Engineer: The binder covers a surface made of one helix and the neighbouring N-terminal strand of a bacterial N-acetyltransferase domain-containing protein.

The target sequence is: MSFIIRPFNIDTDIPDTTVLTIELGYPTTEAQITQRMKAIQEAPDYHTFVAVADHKVIGYIGINKQLAWELDDTYFKIQALVVKQEYRKEGVGAALIQHTEAFAIAQGATYLLVNSGNRAERTAAHRFYQNQGFEPKSTGFKKML

The starting design, a 67-residue minibinder, is: NPLEENYGSKTYKRILKAAALYVKYYRAAEKGDKEGAKKLAEVIKEVEKFTPEELEVFKELLPMLGQ

Co-folded model of the target and the binder:
């Protein structure tokens, strides 16, 4: 199938991005997505790329640059990766990752990190990332404040 | 357009990697990094082998990767 990857465009992509975010499991509205994307767009180390087919956004990836305290290395964290359900298994997710790898290399980063979740229901996502060359590395911890 | 028809192809992956390295080493060379400049020359030599269509895709990728 044919699709392109380009930067997110707040003027055109909000409706489709809202639907995709709901499919990721986060109930939300266009107004909420607009406010989030305005903040993300203004943040210097945050980047959003979309996959587009037939004038529709069929997937997106949200990433941000990370610094480290112990090394001079930088890396990018994948914060969100979603592909529209009917377009899954068409290579869209792999292409978004591939574009992200190239972007990170261009920015001088040395690796990518993703937290795919620690729950059993994330097994398919774990296989996907492992197929893209990611290795399981650590357990994340969350504390509510 | 090779960008639209070749996602996941070996050809597209080669062009994408070259564009990423070009941006990386161009920035290093601008800062006076002599090893970076040497690596940039190696990337340019590889890009010189691109067909006109491949070069067009390469040029389209540069601004997206240089943000």
């Amino acid at each position: 199938m044919s699709f392109i990857i380009r930067p997110f465009n707040i003027d055109t992509d909000i409706p489709d991005t809202t639907v995709l975010t709901i499919e990721l499991g986060y109930p939300t509205t266009e107004a909420q997505i607009t406010q989030r994307m305005k903040a993300i767009q203004e943040a210097p180390d945050y980047h959003t790329f979309v996959a587009v087919a037939d004038h529709k956004v069929i997937g997106y990836i949200g990433i941000n640059k990370q610094l480290a305290w112990e090394l001079d290395d930088t890396y990018f964290k994948i914060q969100a990766l979603v592909v529209k359900q009917e377009y899954r298994k068409e290579g869209v997710g792999a292409a978004l990752i591939q574009h992200t790898e190239a972007f990170a290399i261009a920015q001088g980063a040395t690796y990518l990190l993703v937290n795919s979740g620690n729950r059993a229901e994330r097994t398919a996502a774990h296989r996907f990332y492992q197929n893209q060359g990611f290795e399981p590395k650590s357990t994340g911890f969350k504390k509510m404040l | 357009n090779p960008l639209e028809e070749n996602y996941g192809s070996k050809t597209y992956k080669r062009i994408l990697k070259a564009a990423a390295l070009y941006v990386k080493y161009y920035r290093a060379a601008e800062k006076g990094d002599k090893e970076g400049a040497k690596k940039l020359a190696e990337v340019i030599k590889e890009v010189e082998k691109f067909t006109p269509e491949e070069l067009e895709v390469f040029k389209e990728l540069l601004p997206m990767l240089g943000q």

How do they fit together?

Analyst: Every structure here, and every gain, loss or lack of change, is a computational estimate rather than a measurement. The binder's first helix lies along the target helix from Q98 to Q107. Its third helix reaches target P7, H99, A102, F103 and Q107, while its N-terminal loop runs beside target S2 to I5. Each round is compared with the parent sequence, meaning the best design so far.

Engineer: Binder M64, in the third helix, rests against target P7 and H99. What does M64E do?

Analyst: Predicted affinity falls sharply, and the substitution is dropped. The variant cannot be placed reliably on the target. Putting a charge where methionine makes nonpolar contact may be costly, at least in this parent sequence.

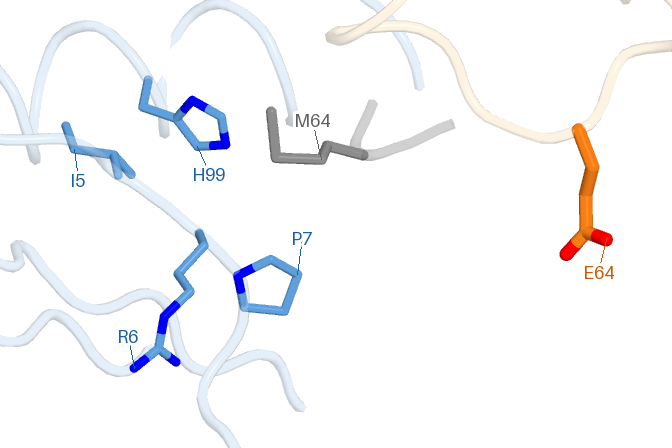
Binder M64E laid onto the earlier pose, with the old side chain gray, the new one orange and target I5, R6, P7 and H99 blue. Here and below, any dashes link polar atoms that lie close in one sampled model; the text counts only contacts that most of the models share.

Engineer: In the first helix, binder K24 lies against target I105 and A106. How does K24P fare?

Analyst: It is expected to be a weaker binder and is not kept. No dependable bound arrangement emerges. Proline lacks the backbone hydrogen that a helix uses for bonding, so it probably distorts this segment.

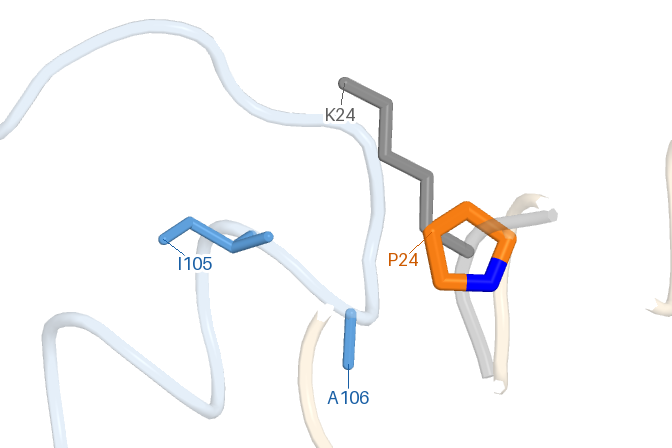
Binder K24P beside target I105 and A106.

Engineer: What about P2N, at a binder loop position with no lasting target contact?

Analyst: Predicted affinity is essentially unchanged, so the parent sequence stays. Asparagine finds no steady partner either.

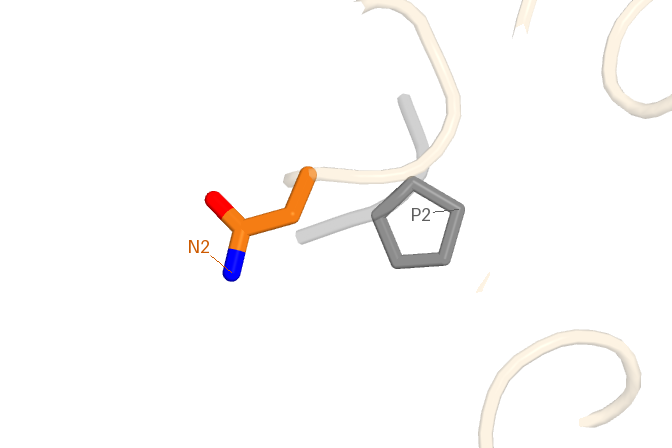
Binder P2N, with no target residue near enough to show.

Engineer: L16K changes a leucine in the binder's first helix that touches target Q98 and A102. What happens?

Analyst: The modelled interaction gets much weaker, and leucine is retained. The variant's placement is uncertain, but a charged lysine is plausibly a poor cover for the methyl group of target A102.

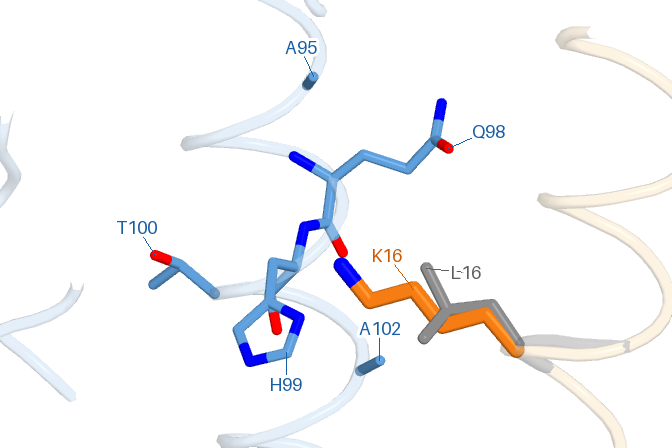
Binder L16K laid onto the earlier pose, near target A95, Q98, H99 and A102.

Engineer: One turn along, binder A20 meets target A102 and I105. What comes of A20V?

Analyst: It is expected to reduce affinity greatly and is discarded. There is no trustworthy pose to inspect. Valine branches close to the backbone and may hold the two helices apart.

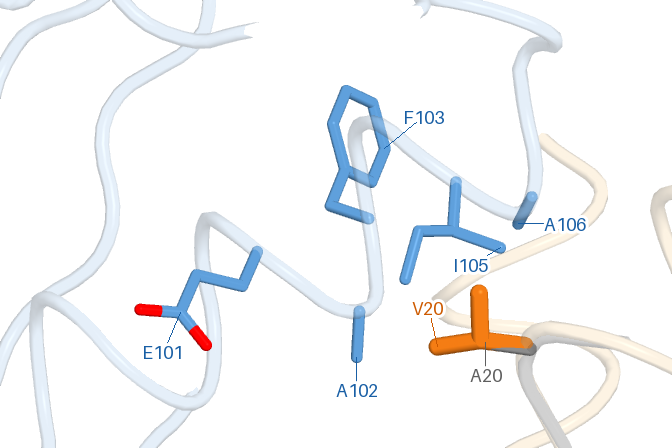
Binder A20V overlaid on the earlier pose, facing target A102, I105 and A106.

Engineer: Consider Y7L/K17W/A20F. Binder Y7, in the loop, touches target F3, I4 and I5 and hydrogen-bonds to the I5 backbone. Binder K17 touches target I105, and A20 meets A102 and I105.

Analyst: The modelled interface deteriorates severely, so none is kept. The new contacts cannot be assigned with confidence. Crowding at position 20 would fit the valine result, but losing tyrosine or adding tryptophan could also contribute.

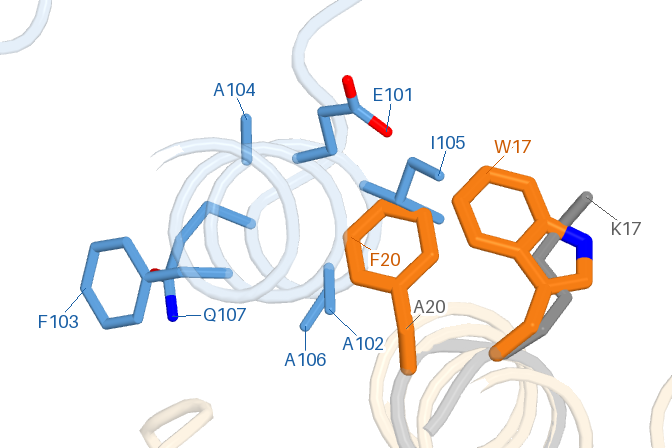
Binder A20F and K17W on the earlier pose, alongside target E101 to Q107.

Engineer: Binder V23, in the first helix, sits on target A106. What is the prediction for V23R?

Analyst: This variant is expected to be a far weaker binder, and valine stays. It settles into no clear pose. A long, charged arginine probably suits this small nonpolar spot poorly.

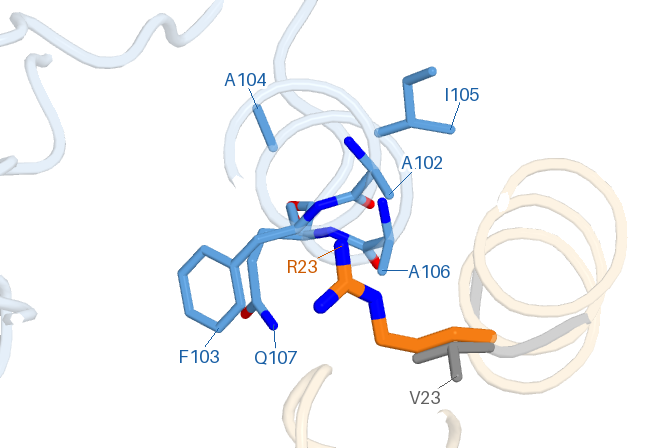
Binder V23R on the earlier pose, opposite target A102 to Q107.

Engineer: And K17S/L21Y/L65Q? Binder K17 contacts target I105, which L21 only grazes. In the third helix, binder L65 covers target A102 and F103, and its backbone hydrogen-bonds to Q107.

Analyst: Predicted affinity falls steeply, leaving the parent sequence in place. The bound geometry is unresolved. Polar glutamine over a hydrophobic patch is one possible cause, though this round cannot separate the substitutions.

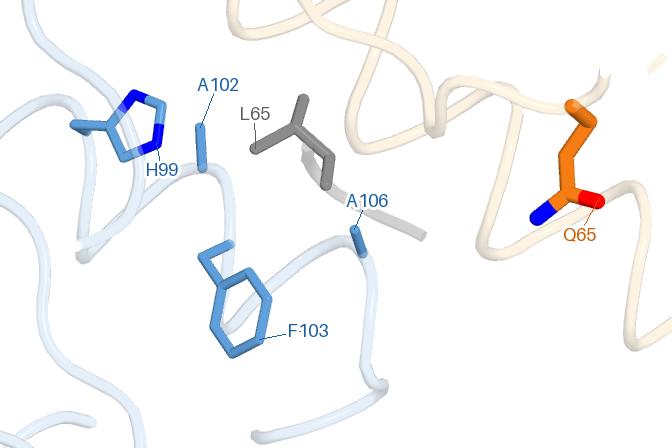
Binder L65Q overlaid on the earlier pose, with target H99, A102, F103 and A106.

Engineer: At the binder's C-terminus, Q67 leans on target F103. Does Q67Y change anything?

Analyst: The modelled interaction is about as strong as before, and the substitution is not adopted. Tyrosine makes no steady target contact, which suggests that the glutamine's contact is dispensable.

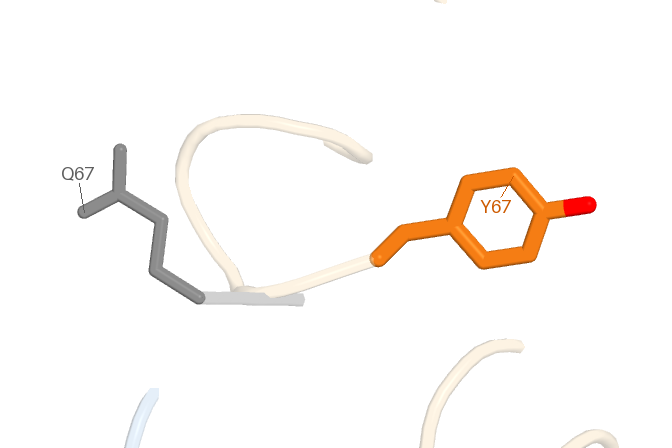
Binder Q67Y, with the old binder laid onto the new pose and no target residue in range.

Engineer: What does A20L do where the binder's alanine faces target A102 and I105?

Analyst: The modelled interaction gets far weaker, so alanine remains. No reliable pose results. Leucine is comfortable in helices, so its failure alongside valine points toward a shortage of room.

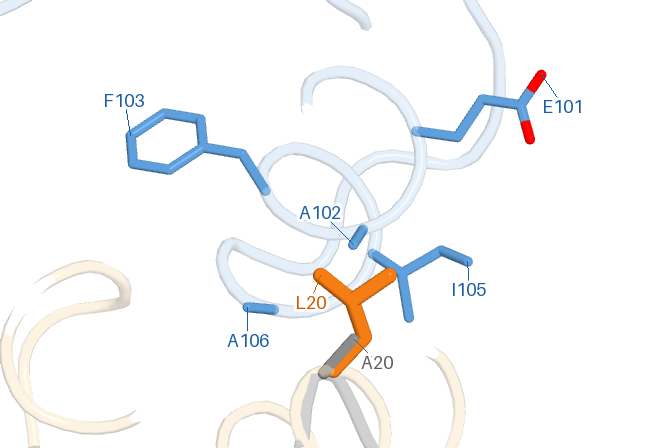
Binder A20L on the earlier pose, against target A102, I105 and A106.

Engineer: N1S/P2N/E4R alters the binder's opening loop. N1 and P2 have no steady contacts, while E4 touches target I4 and hydrogen-bonds through its backbone to target S2. What is the result?

Analyst: Predicted affinity rises, and this becomes the parent sequence. Binder R4 still touches target I4 but lacks the bond to S2, and the first two residues remain unengaged. The contacts do not explain the gain. P2N alone is neutral, but neither the charge reversal nor N1S is isolated, so the credit belongs to the set.

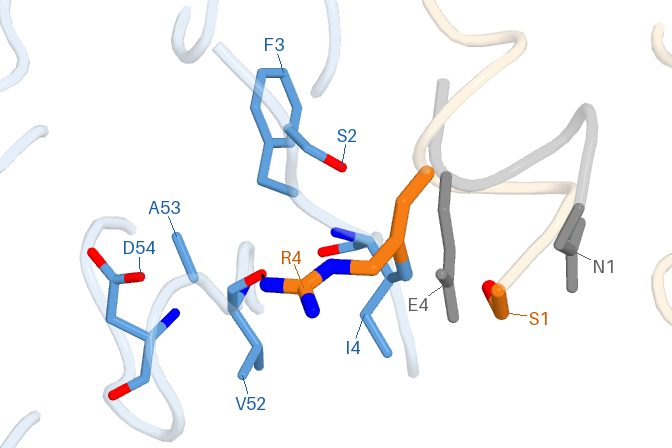
Binder E4R and N1S, with target S2, F3, I4 and V52 to D54.

Engineer: Binder A28, in the first helix, makes no stable contact with the target. How about A28K?

Analyst: It is expected to enhance affinity and joins the parent sequence. Lysine has no stable target contact either, so any explanation is indirect, perhaps involving overall charge or the binder's own helix.

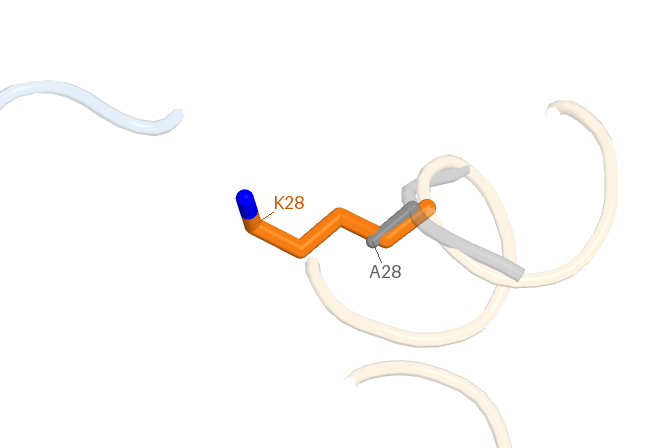
Binder A28K, with no target residue close enough to draw.

Engineer: A20G removes the binder methyl group that meets target A102 and I105. What follows?

Analyst: The modelled interface deteriorates greatly, and alanine is kept. Glycine only brushes target A102, I105 and A106. Binder L21 now rests on I105, but the backbone of binder Y7 loses a hydrogen bond that it makes to target Q98 in the parent sequence. Alanine seems to fill a space too tight for larger residues, while glycine underfills it and may loosen the helix.

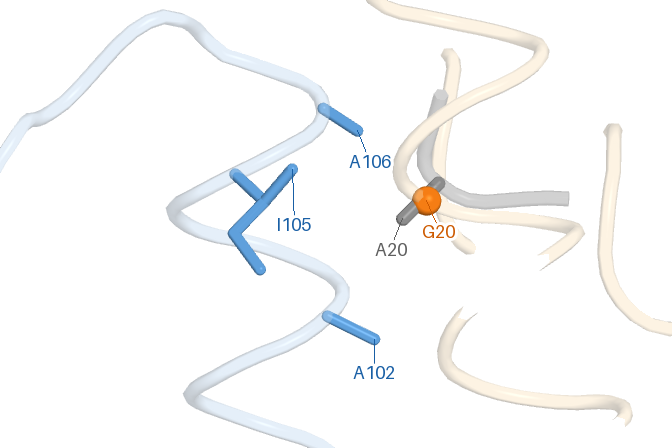
Binder A20G opposite target A102, I105 and A106.

Engineer: Binder K24 still contacts target I105 and A106. What does K24P do in this parent sequence?

Analyst: It is expected to reduce affinity sharply and is rejected. Proline touches A106 but not I105. Hydrogen bonds from binder R27 to target Q107 and from binder R4 to the target I5 backbone disappear, as does the contact of binder M64 with target H99. Such scattered losses suggest that a distorted helix shifts the whole binder.

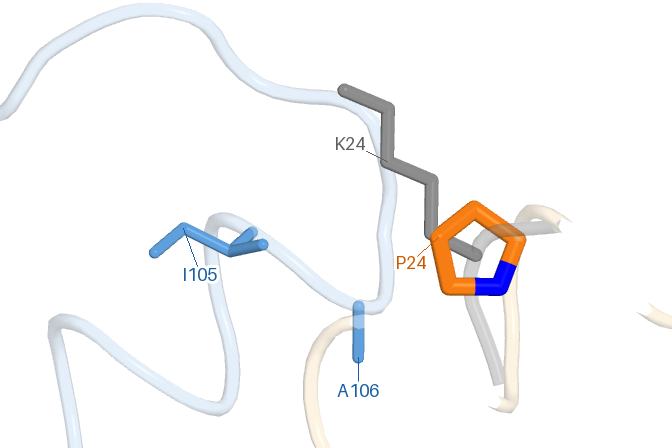
Binder K24P with target I105 and A106.

Engineer: Binder M64 now touches target R6, P7 and H99. How does M64E fare here?

Analyst: Predicted affinity holds roughly level, and methionine stays. Glutamate keeps only the P7 contact, while binder Y7 loses its contact with target I4 and its bond to the I5 backbone. The contacts do not explain this tolerance. Given the large predicted loss in the starting design, the effect apparently depends on the rest of the sequence.

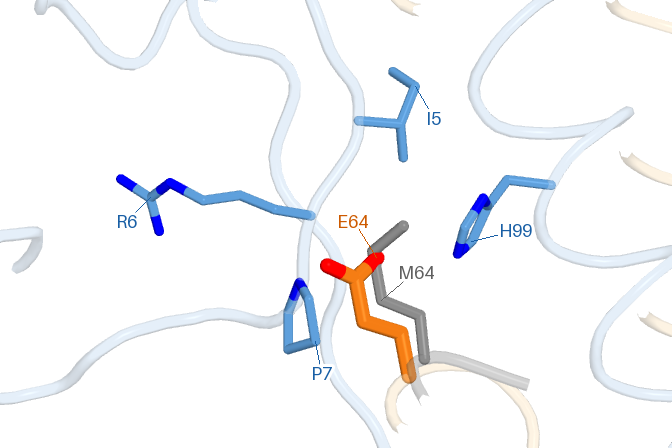
Binder M64E near target I5, R6, P7 and H99.

Engineer: What about L65F, where the binder's leucine covers target A102 and F103 and its backbone bonds to Q107?

Analyst: The modelled interaction gets weaker, so leucine is retained. Phenylalanine keeps those contacts and adds target H99 and A106. However, binder M64 loses H99, and binder Y7 loses its backbone bond to target Q98. The ring may gain its reach by displacing other parts of the interface.

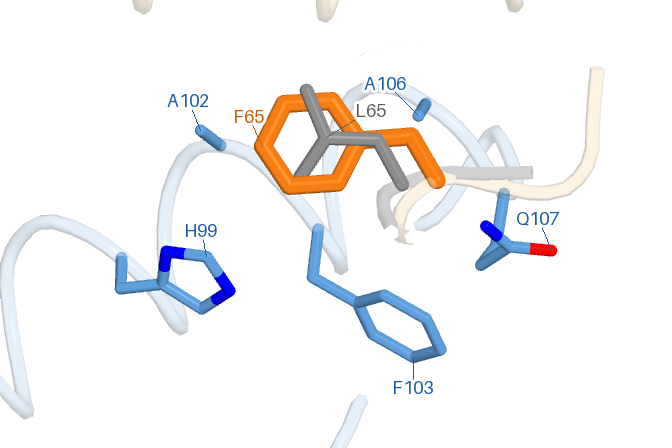
Binder L65F among target H99, A102, F103, A106 and Q107.

Engineer: Binder S9 is a loop residue without a steady target partner. What is the effect of S9P?

Analyst: The variant is expected to be a weaker binder and is set aside. Proline also lacks a partner, but the loop's contacts shift. Binder R4 and E5 pick up target F3 and S2, respectively, while R4 loses its bond to the I5 backbone and binder Y7 loses F3 and I4. Proline probably restricts the loop to a less suitable shape.

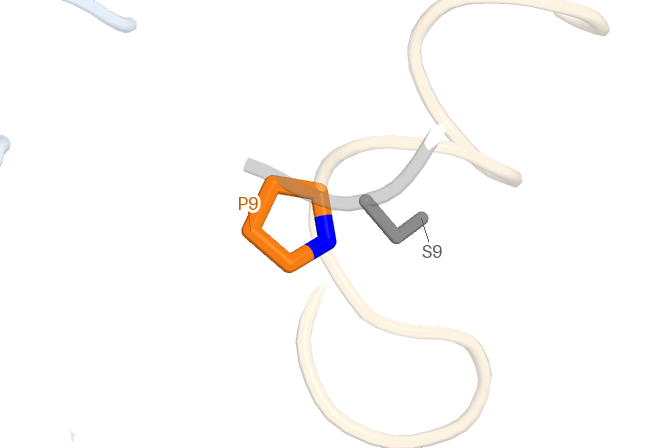
Binder S9P, with no target residue within drawing distance.

Engineer: Binder K17, in the first helix, touches target I105. How does K17F turn out?

Analyst: The modelled interface improves, and the substitution is carried forward. Phenylalanine keeps I105 and also lies against target Q98, E101 and A102, although binder M64 loses target H99. The flat ring probably covers the nonpolar parts of this helix face more fully than a flexible lysine does.

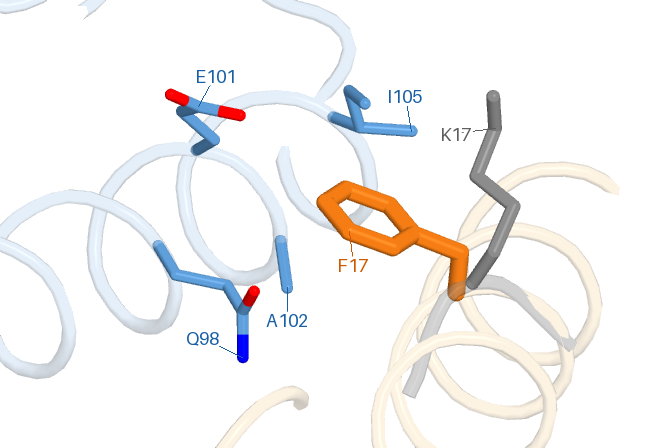
Binder K17F beside target Q98, E101, A102 and I105.

Engineer: Which design comes out best overall?

Analyst: The one carrying N1S/P2N/E4R/K17F/A28K. It is expected to be a much stronger binder than the starting design, and its interface is predicted with confidence.

Its sequence is: SNLRENYGSKTYKRILFAAALYVKYYRKAEKGDKEGAKKLAEVIKEVEKFTPEELEVFKELLPMLGQ

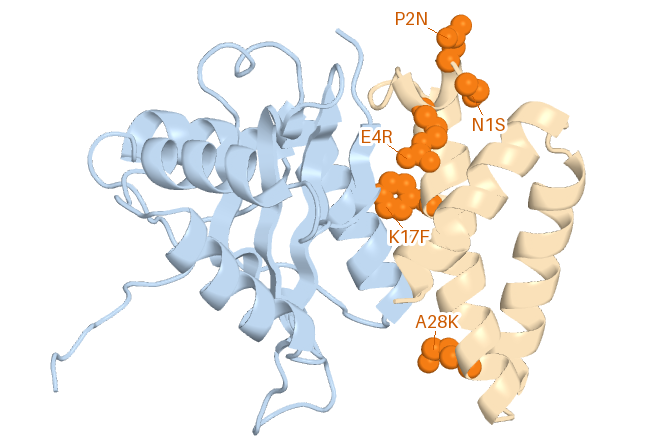
The whole final complex, with the target pale blue, the binder pale orange and side chains that differ from the start as orange spheres.

Engineer: So what does this target want from a binder?

Analyst: The predictions favor a close, largely nonpolar fit over target A102, F103, I105 and A106. On the binder, that means leucine at 16 and 65, an aromatic phenylalanine at 17, compact valine at 23 and alanine at 20, where both larger and smaller replacements lower predicted affinity. Binder K24 adds packing, and R27 and the L65 backbone hydrogen-bond to target Q107.

Along the target's N-terminal stretch, binder R4 and Y7 bond to the I5 backbone and binder E5 to S2. Y7 also bridges to target A95 and Q98, though no round isolates its contribution. The predictions favor the revised N-terminus and lysine at 28 for reasons the contacts leave open.

They argue against proline at binder positions 9 and 24, long positively charged side chains at 16 and 23, and a bulky ring at 65. Methionine looks safer than glutamate at 64, while positions 2 and 67 appear tolerant.